Researcher: The target is the bacterial ribosome-associated translation inhibitor RaiA: MKLTITSRHFKAGEELESLVREALEHVRSFHDGVIGADVVLERANNACSAEFVLKLNGKTLVAKETAEDFFKAIHGAREALVRQIRKLKTKEQRWER

The starting nanobody, numbered sequentially along its chain, is: QVQLVESGGRLVQTGGSLRLSCAASGDTSRVLAYGWFRQAPGKEREFVAAINVKDGSTYYADSVAGRFTISRDNAKNTVALQMNSLKPEDTAIYYCAALSLTRTGNTAFYWGQGTQVTVSS

Predicted starting complex, target first:
């Protein structure tokens, strides 16, 4: 899986990169077709945000969460992607029939 | 600055339980979240669990969800990790971490020295 992590106006470090990788491995367990992700982390306006742009074959899923800390922001974005994947897989099953 | 001291790591049997503790001192007023990370030999350090200081929300890695519980005692400035149903794969050095604001409004991680947990088969 191809992963790009960008941090805006701060240095993310190994800690946040590890957290992002864990989140993406969680998301991948829900769909075999994940080919990559672009993740943007930002600390601004007294808030932490995480934006995940998840790439599947021919589709892109986007989740952005803003929270008090990066654990919460990344977790929220991860859960939003899982919800989108579950909706996508339900549609795929219907069309395959 | 935040200082973190872990304790409680030891040898346990598969299926056993263990409670880790982390004492936080120094300028803890800027801490946004506390967490636990672990590192097994030859592997990268990985996220285990975190707790938000403001609202107490908890977050877990998939590999530990349902087995581990992170908690915080605000009065004692301690963070705990209750580990149940331990597996050999849980063998690692466990690090307490604090995600804190810097004076410039950025964030920084502070780390303890780590405590060894070994789960025998």
């Amino acid at each position: 899986m191809k992963l790009t992590i960008t941090s805006r106006h701060f240095k993310a470090g190994e800690e946040l990169e590890s957290l992002v990788r864990e989140a993406l491995e969680h998301v991948r367990s829900f769909h075999d077709g994940v080919i990559g992700a672009d993740v943007v982390l930002e600390r601004a306006n007294n808030a932490c945000s995480a934006e995940f742009v998840l790439k599947l074959n021919g589709k892109t899923l986007v989740a952005k969460e803003t929270a008090e800390d990066f654990f919460k922001a990344i977790h929220g974005a991860r859960e939003a992607l899982v919800r989108q994947i579950r909706k996508l897989k339900t549609k795929e099953q219907r069309w395959e029939r | 600055q935040v200082q973190l001291v872990e304790s409680g790591g030891r040898l346990v049997q598969t299926g056993g339980s263990l409670r880790l503790s982390c004492a936080a001192s120094g300028d803890t007023s800027r801490v946004l979240a506390y967490g636990w990370f672990r590192q097994a030999p030859g592997k990268e350090r990985e996220f285990v669990a975190a707790i938000n200081v403001k609202d107490g929300s908890t977050y877990y890695a998939d590999s530990v969800a349902g087995r581990f519980t992170i908690s915080r005692d605000n009065a004692k400035n301690t963070v705990a990790l209750q580990m149940n149903s331990l597996k050999p794969e849980d063998t690692a050095i466990y690090y307490c971490a604090a995600l804190s604001l810097t004076r410039t409004g950025n964030t920084a991680f502070y780390w303890g020295q780590g405590t060894q947990v070994t789960v025998s088969s």

All structures and binding effects here are computed estimates, untested by experiment.

Does the binder's G105W mutant show enhanced affinity over the starting design?

Modeller: No, predicted affinity is diminished. G105, in CDR3, hydrogen bonds through its backbone to the target's R43, whereas the mutant has no reliable placement. The loop may need glycine's flexibility or small size. The starting design remains the baseline.

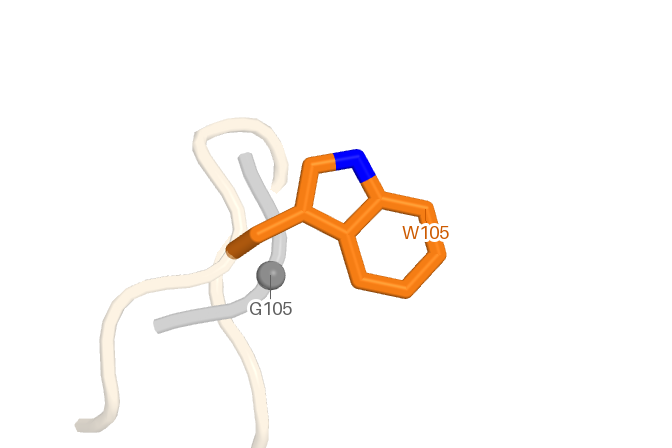
G105W, with no target residue near enough to draw; close-ups show old side chains in gray, new ones in orange and target residues in blue. These views use one predicted model apiece and draw its polar contacts as dashes; the discussion ignores those that don't recur across predictions.

Researcher: How does D55Q change binding to the target?

Modeller: It erodes predicted binding. D55, in CDR2, sits near the like charge of target E68 but forms a salt bridge with target K72. The neutral glutamine mutant cannot be placed with confidence, which suggests that in this arrangement the bridge outweighs the repulsion.

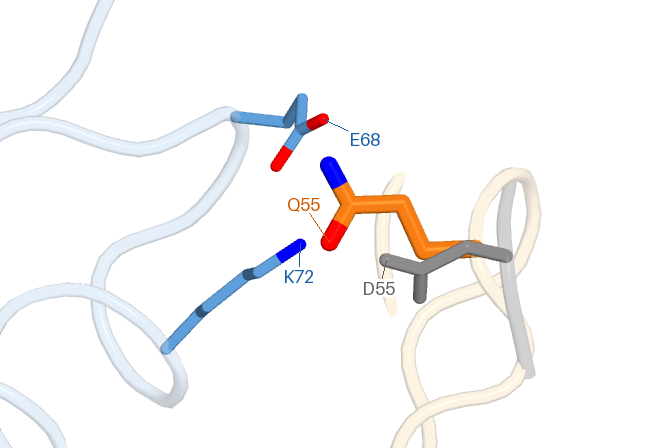
D55Q, laid onto the baseline's pose beside target E68 and K72.

Researcher: Would you expect S57Q, Y59W and L99R together to loosen the binder's hold?

Modeller: Yes, the modelled hold loosens greatly. In CDR2, S57 grazes target K72 and Y59 rests against target K72 and H75; in CDR3, L99 lies against target D69 and F71. The new contacts are uncertain. Extra bulk, or a charge beside the target's aromatic ring, could be responsible, but no swap is isolated.

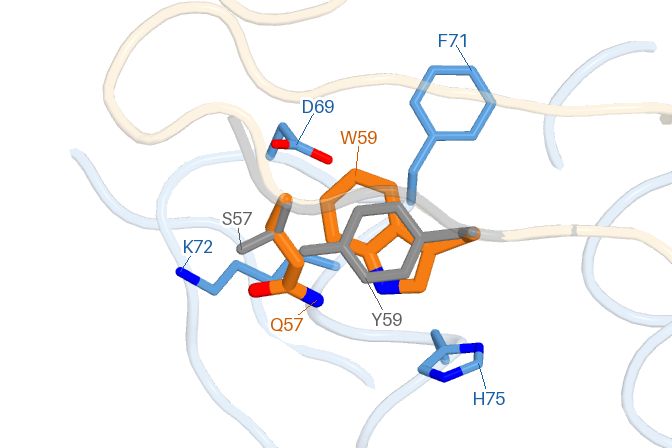
Y59W and S57Q, laid onto the baseline's pose with target D69, F71, K72 and H75.

Researcher: So if I introduce L32M, does binding go down?

Modeller: Yes, it is predicted to drop. L32, in CDR1, leans on target D69, and no dependable pose emerges with methionine. Both are hydrophobic, so leucine's compact, branched shape may be what matters.

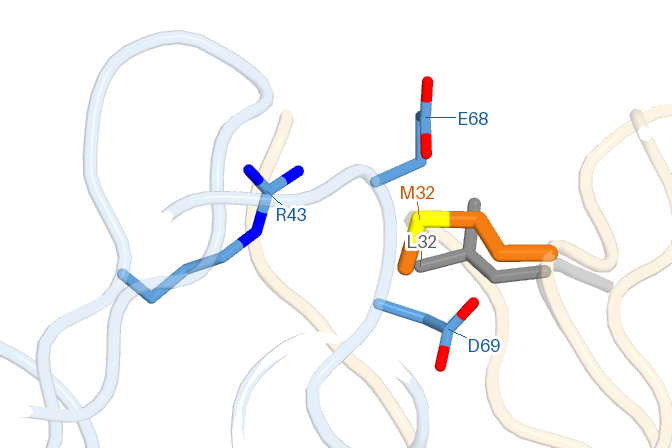
L32M with target R43, E68 and D69.

Researcher: Does Y59A strengthen or weaken the complex?

Modeller: It weakens the predicted complex greatly, leaving no clear binding position. Alanine lacks the ring that Y59 lays against target K72 and H75. An aromatic face suits both a lysine's long chain and a histidine's ring, so that packing is probably important.

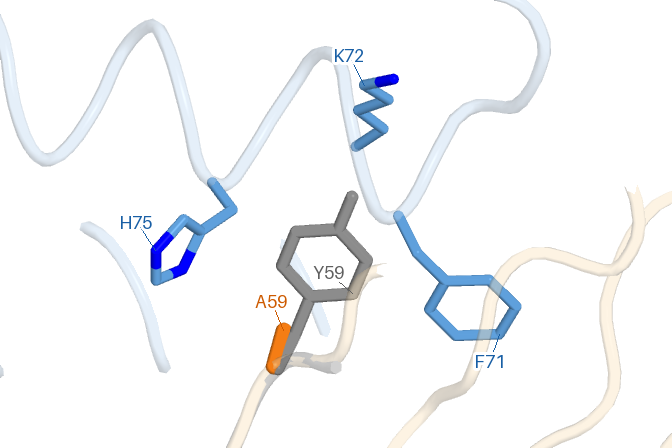
Y59A, overlaid on the baseline's pose near target F71, K72 and H75.

Researcher: Does the mutant with Y59L, G105K and N106R show enhanced affinity over the baseline?

Modeller: No, computed affinity is greatly diminished, and the pose is unresolved. The binder again loses the Y59 ring, along with the glycine whose backbone bonds to target R43. N106, in CDR3, only brushes target H9, F10 and R43. New positive charges near that arginine may be repelled, though the swaps cannot be judged separately.

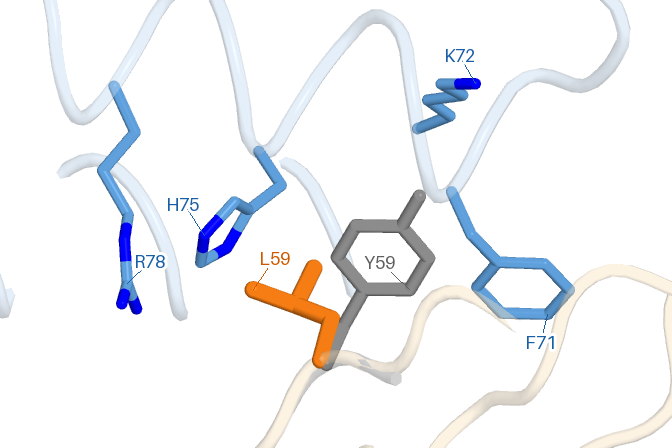
Y59L, overlaid on the baseline's pose with target F71, K72, H75 and R78.

Researcher: Briefly, how do A33E, T107L and F109R change binding?

Modeller: They erode modelled binding. A33, in CDR1, sits against target D69 and F71. In CDR3, T107 skims target R43 and F70, while F109 presses on target E15, L16 and F71. No trustworthy new contacts emerge. Plausibly, charges suit this partly hydrophobic surface poorly, especially a glutamate beside target D69.

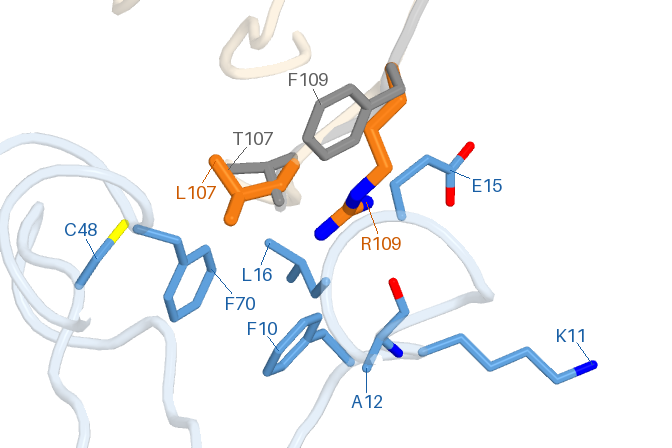
F109R and T107L on the baseline's pose, with target residues including F10, E15, L16 and F70.

Researcher: Would you expect N52D, K54Y and F109D to loosen the hold?

Modeller: Yes, the predicted hold loosens sharply, with no settled pose. In CDR2, N52 hydrogen bonds to target D69 and K54 lies against target E68, while CDR3's F109 meets target E15. The swaps add negative charge and remove positive charge near these acidic residues, so repulsion is a likely contributor.

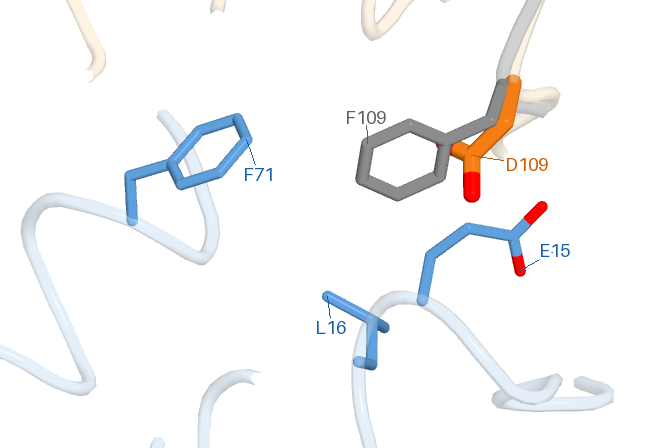
F109D, laid onto the baseline's pose beside target E15, L16 and F71.

Researcher: If I introduce L32W, does binding go down?

Modeller: Yes, computed binding drops steeply. Leucine's contact with target D69 gives way to an uncertain placement. Tryptophan fares worse than methionine, consistent with limited room at this CDR1 position.

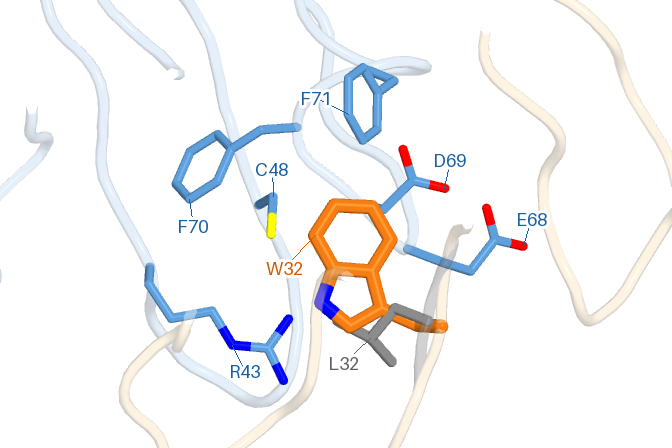
L32W on the baseline's pose, with target residues including R43, D69, F70 and F71.

Researcher: Does F109L strengthen or weaken the complex?

Modeller: It strengthens the predicted complex greatly, and this mutant becomes the baseline. Leucine keeps the contacts with target E15 and F71 and meets target L19 in place of L16, as the binder shifts. In the framework, F37 gains packing with target L19, E44 meets target H26, and R45 forms a salt bridge with target E22. Meanwhile, binder F47 leaves target L19 and F71, and binder N52 loses its bond to target D69. A smaller side chain that is still hydrophobic may let the nanobody settle better against the helices.

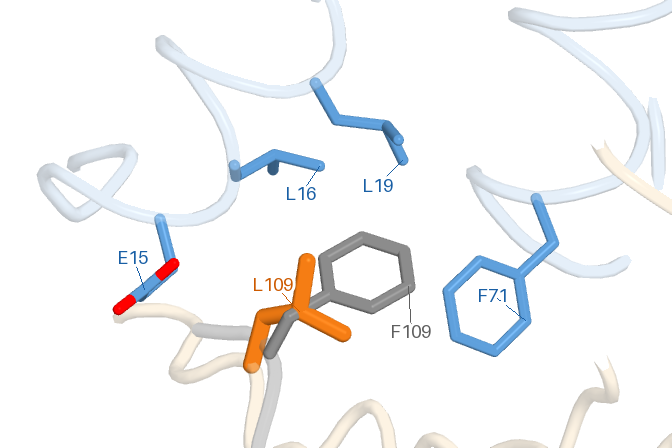
F109L with target E15, L16, L19 and F71, the old binder laid onto the new pose.

Researcher: Does adding Y34L, A50V and L99F enhance affinity over this baseline?

Modeller: No, expected affinity is much diminished. All three positions face target F71: CDR1's Y34 touches it lightly, CDR2's A50 sits against it, and CDR3's L99 contacts both it and target F70. The mutant has no convincing pose. Enlarging binder residues 50 and 99 may crowd the ring, although losing the tyrosine could also matter.

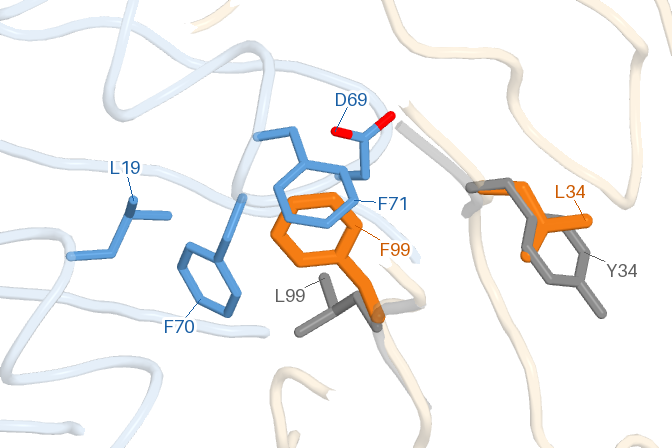
L99F and Y34L, overlaid on the baseline's pose with target L19, D69, F70 and F71.

Researcher: How do D55Q, N106M and A108K together change binding?

Modeller: They boost predicted binding, and all three join the baseline. By now, binder D55 lacks its salt bridge to target K72 but remains near target E68, which glutamine merely grazes. Removing the charge may therefore relieve repulsion without the earlier cost. In CDR3, M106 keeps the packing against target K11 but gives up asparagine's hydrogen bond to it, while binder G105 gains a backbone bond to that residue's backbone. Binder position 108 has no steady contact before or after, and binder L109 loses touch with target L19. No single swap can take the credit.

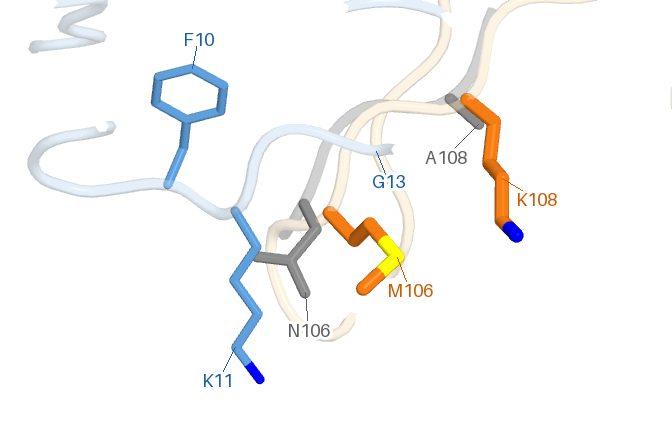
N106M and A108K with target F10, K11 and G13.

Researcher: Would you expect A50H, Y59D and M106R to loosen the hold?

Modeller: Yes, the computed hold loosens greatly. Binder A50 contacts target F71, binder Y59 covers target K72 and H75, and binder M106 lies along target K11; their replacements cannot be located reliably. Crowding, lost aromatic packing and repulsion between positive charges are the respective possibilities.

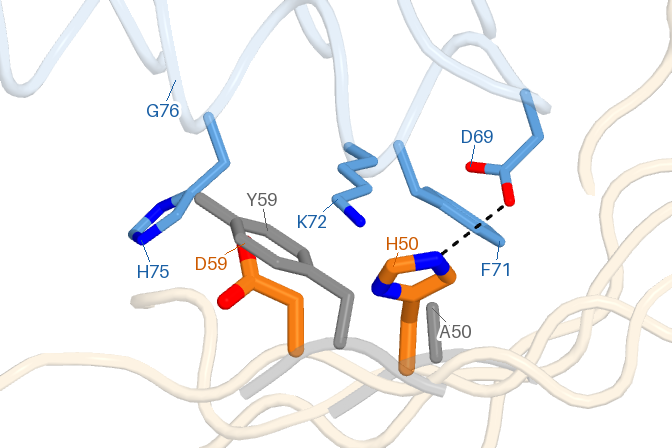
A50H and Y59D with target D69, F71, K72, H75 and G76.

Researcher: So if I introduce K54L, does binding go down?

Modeller: Yes, predicted binding drops sharply. K54, in CDR2, only brushes target N46, whereas leucine lies against target R83 and R86 in a different pose. The faint original contact does not explain so large a loss.

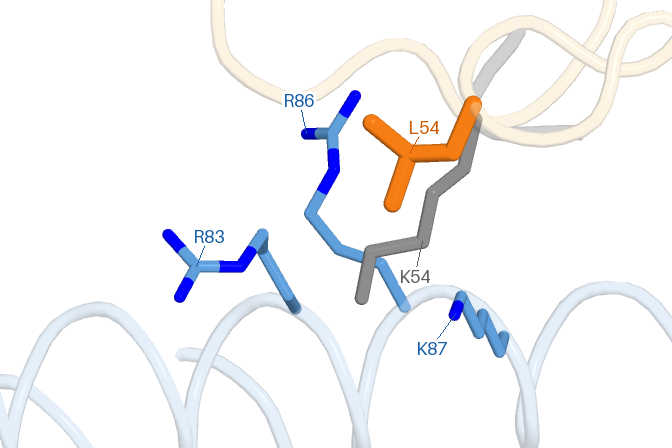
K54L with target R83, R86 and K87, the old binder laid onto the new pose.

Researcher: Does Y59R strengthen or weaken the complex?

Modeller: It weakens the modelled complex severely, and no clear pose remains. Arginine replaces the ring resting on target K72 and H75 with a positive charge that the lysine may repel. Together with Y59A, this suggests that tyrosine's packing is hard to replace.

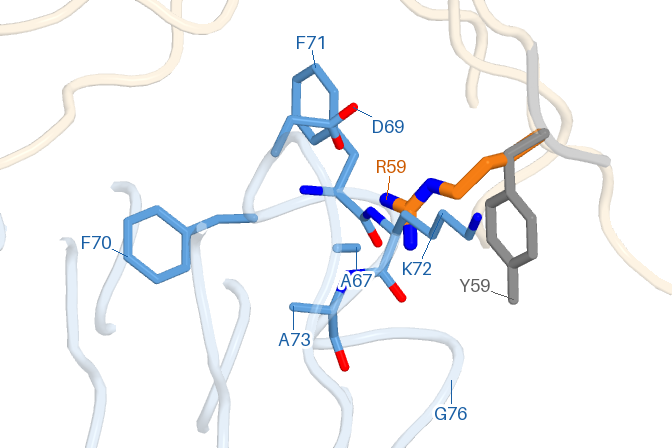
Y59R on the baseline's pose, with target residues including D69, F71 and K72.

Researcher: Does the T107H mutant show enhanced affinity over the baseline?

Modeller: No, predicted affinity is comparable, so the baseline stays. T107, in CDR3, nestles against target F10 and L16 and hydrogen bonds to the backbone of target K11 and G13. Histidine trades target L16 for F70 and pairs backbone to backbone with both target K11 and G13. Binder L99 and L109 gain target L16, and binder M106 gains target G13. However, binder L101 loses target R43, and binder G105 loses its bond to target K11. The gains and losses appear to cancel.

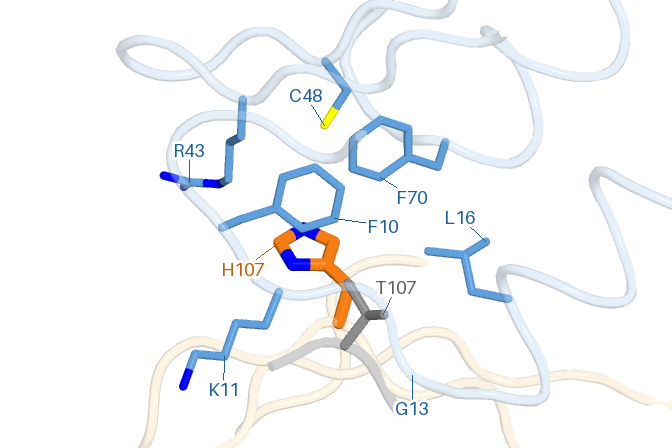
T107H with target residues including F10, K11, G13, L16 and F70.

Researcher: How does T107L change binding?

Modeller: It boosts predicted binding and is carried forward. Like histidine, leucine reaches target F70 and pairs with the backbone of target K11 and G13, but it also keeps threonine's contacts with both target F10 and L16. Binder M106 gains target G13 and binder L109 gains target L16 and L19, although binder L101 loses target R43. Leucine probably suits this hydrophobic patch better than either polar residue. The earlier loss with T107L may thus reflect its charged companions, A33E and F109R, or the earlier pose.

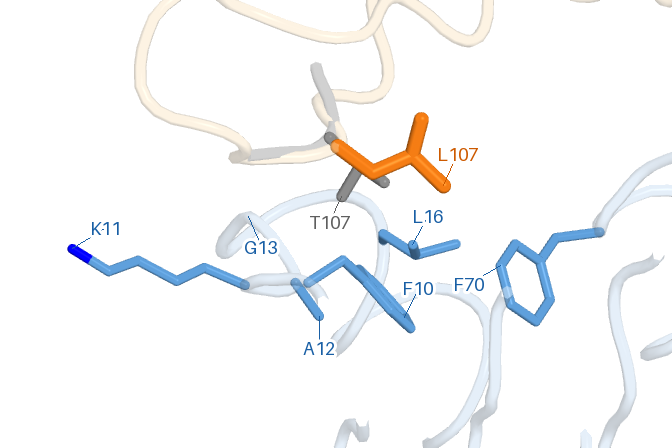
T107L with target F10, K11, A12, G13, L16 and F70.

Researcher: Which design is best overall?

Modeller: The one carrying D55Q, N106M, T107L, A108K and F109L, which has a confidently modelled interface and is predicted to bind far better than the start: QVQLVESGGRLVQTGGSLRLSCAASGDTSRVLAYGWFRQAPGKEREFVAAINVKQGSTYYADSVAGRFTISRDNAKNTVALQMNSLKPEDTAIYYCAALSLTRTGMLKLYWGQGTQVTVSS

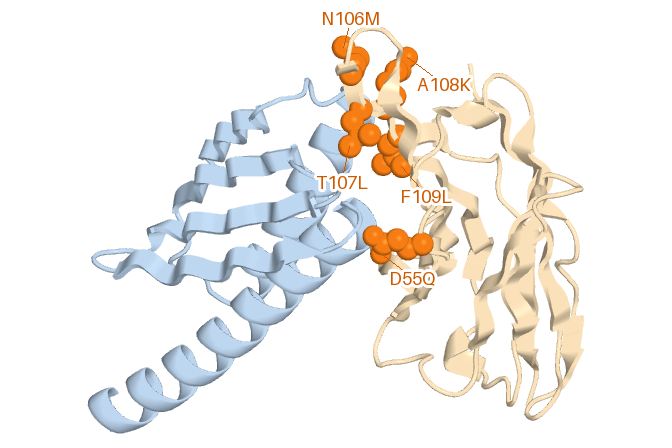
The whole final complex, with the target pale blue, the binder pale orange and side chains that differ from the start as orange spheres.

Researcher: What does this target want from a binder?

Modeller: The predictions favor moderately sized hydrophobic side chains against target F10, L16, L19, F70 and F71. Leucines at binder positions 107 and 109 have the clearest support, each from a single swap. Binder A33, F37, A50, A97 and L99 complete the packing around target F71, and binder Y59 supplies a ring against target K72.

Around that core, the favored design pairs the backbone of binder G105 and L107 with the target's K11 to G13 loop. Polar contacts line the edges: binder E44 with target H26, binder R45 with target E22, binder W111 with target E15, and binder N52 and S57 with target E68. Glutamine at binder position 55 appears acceptable once the salt bridge is gone, though that evidence comes from a combined mutant.

The predictions favor keeping binder L32, K54, Y59 and G105, since every single swap there fares worse. Less directly, the combined mutants argue against extra bulk or charge around target F71, and against placing like charges beside the target's charged residues.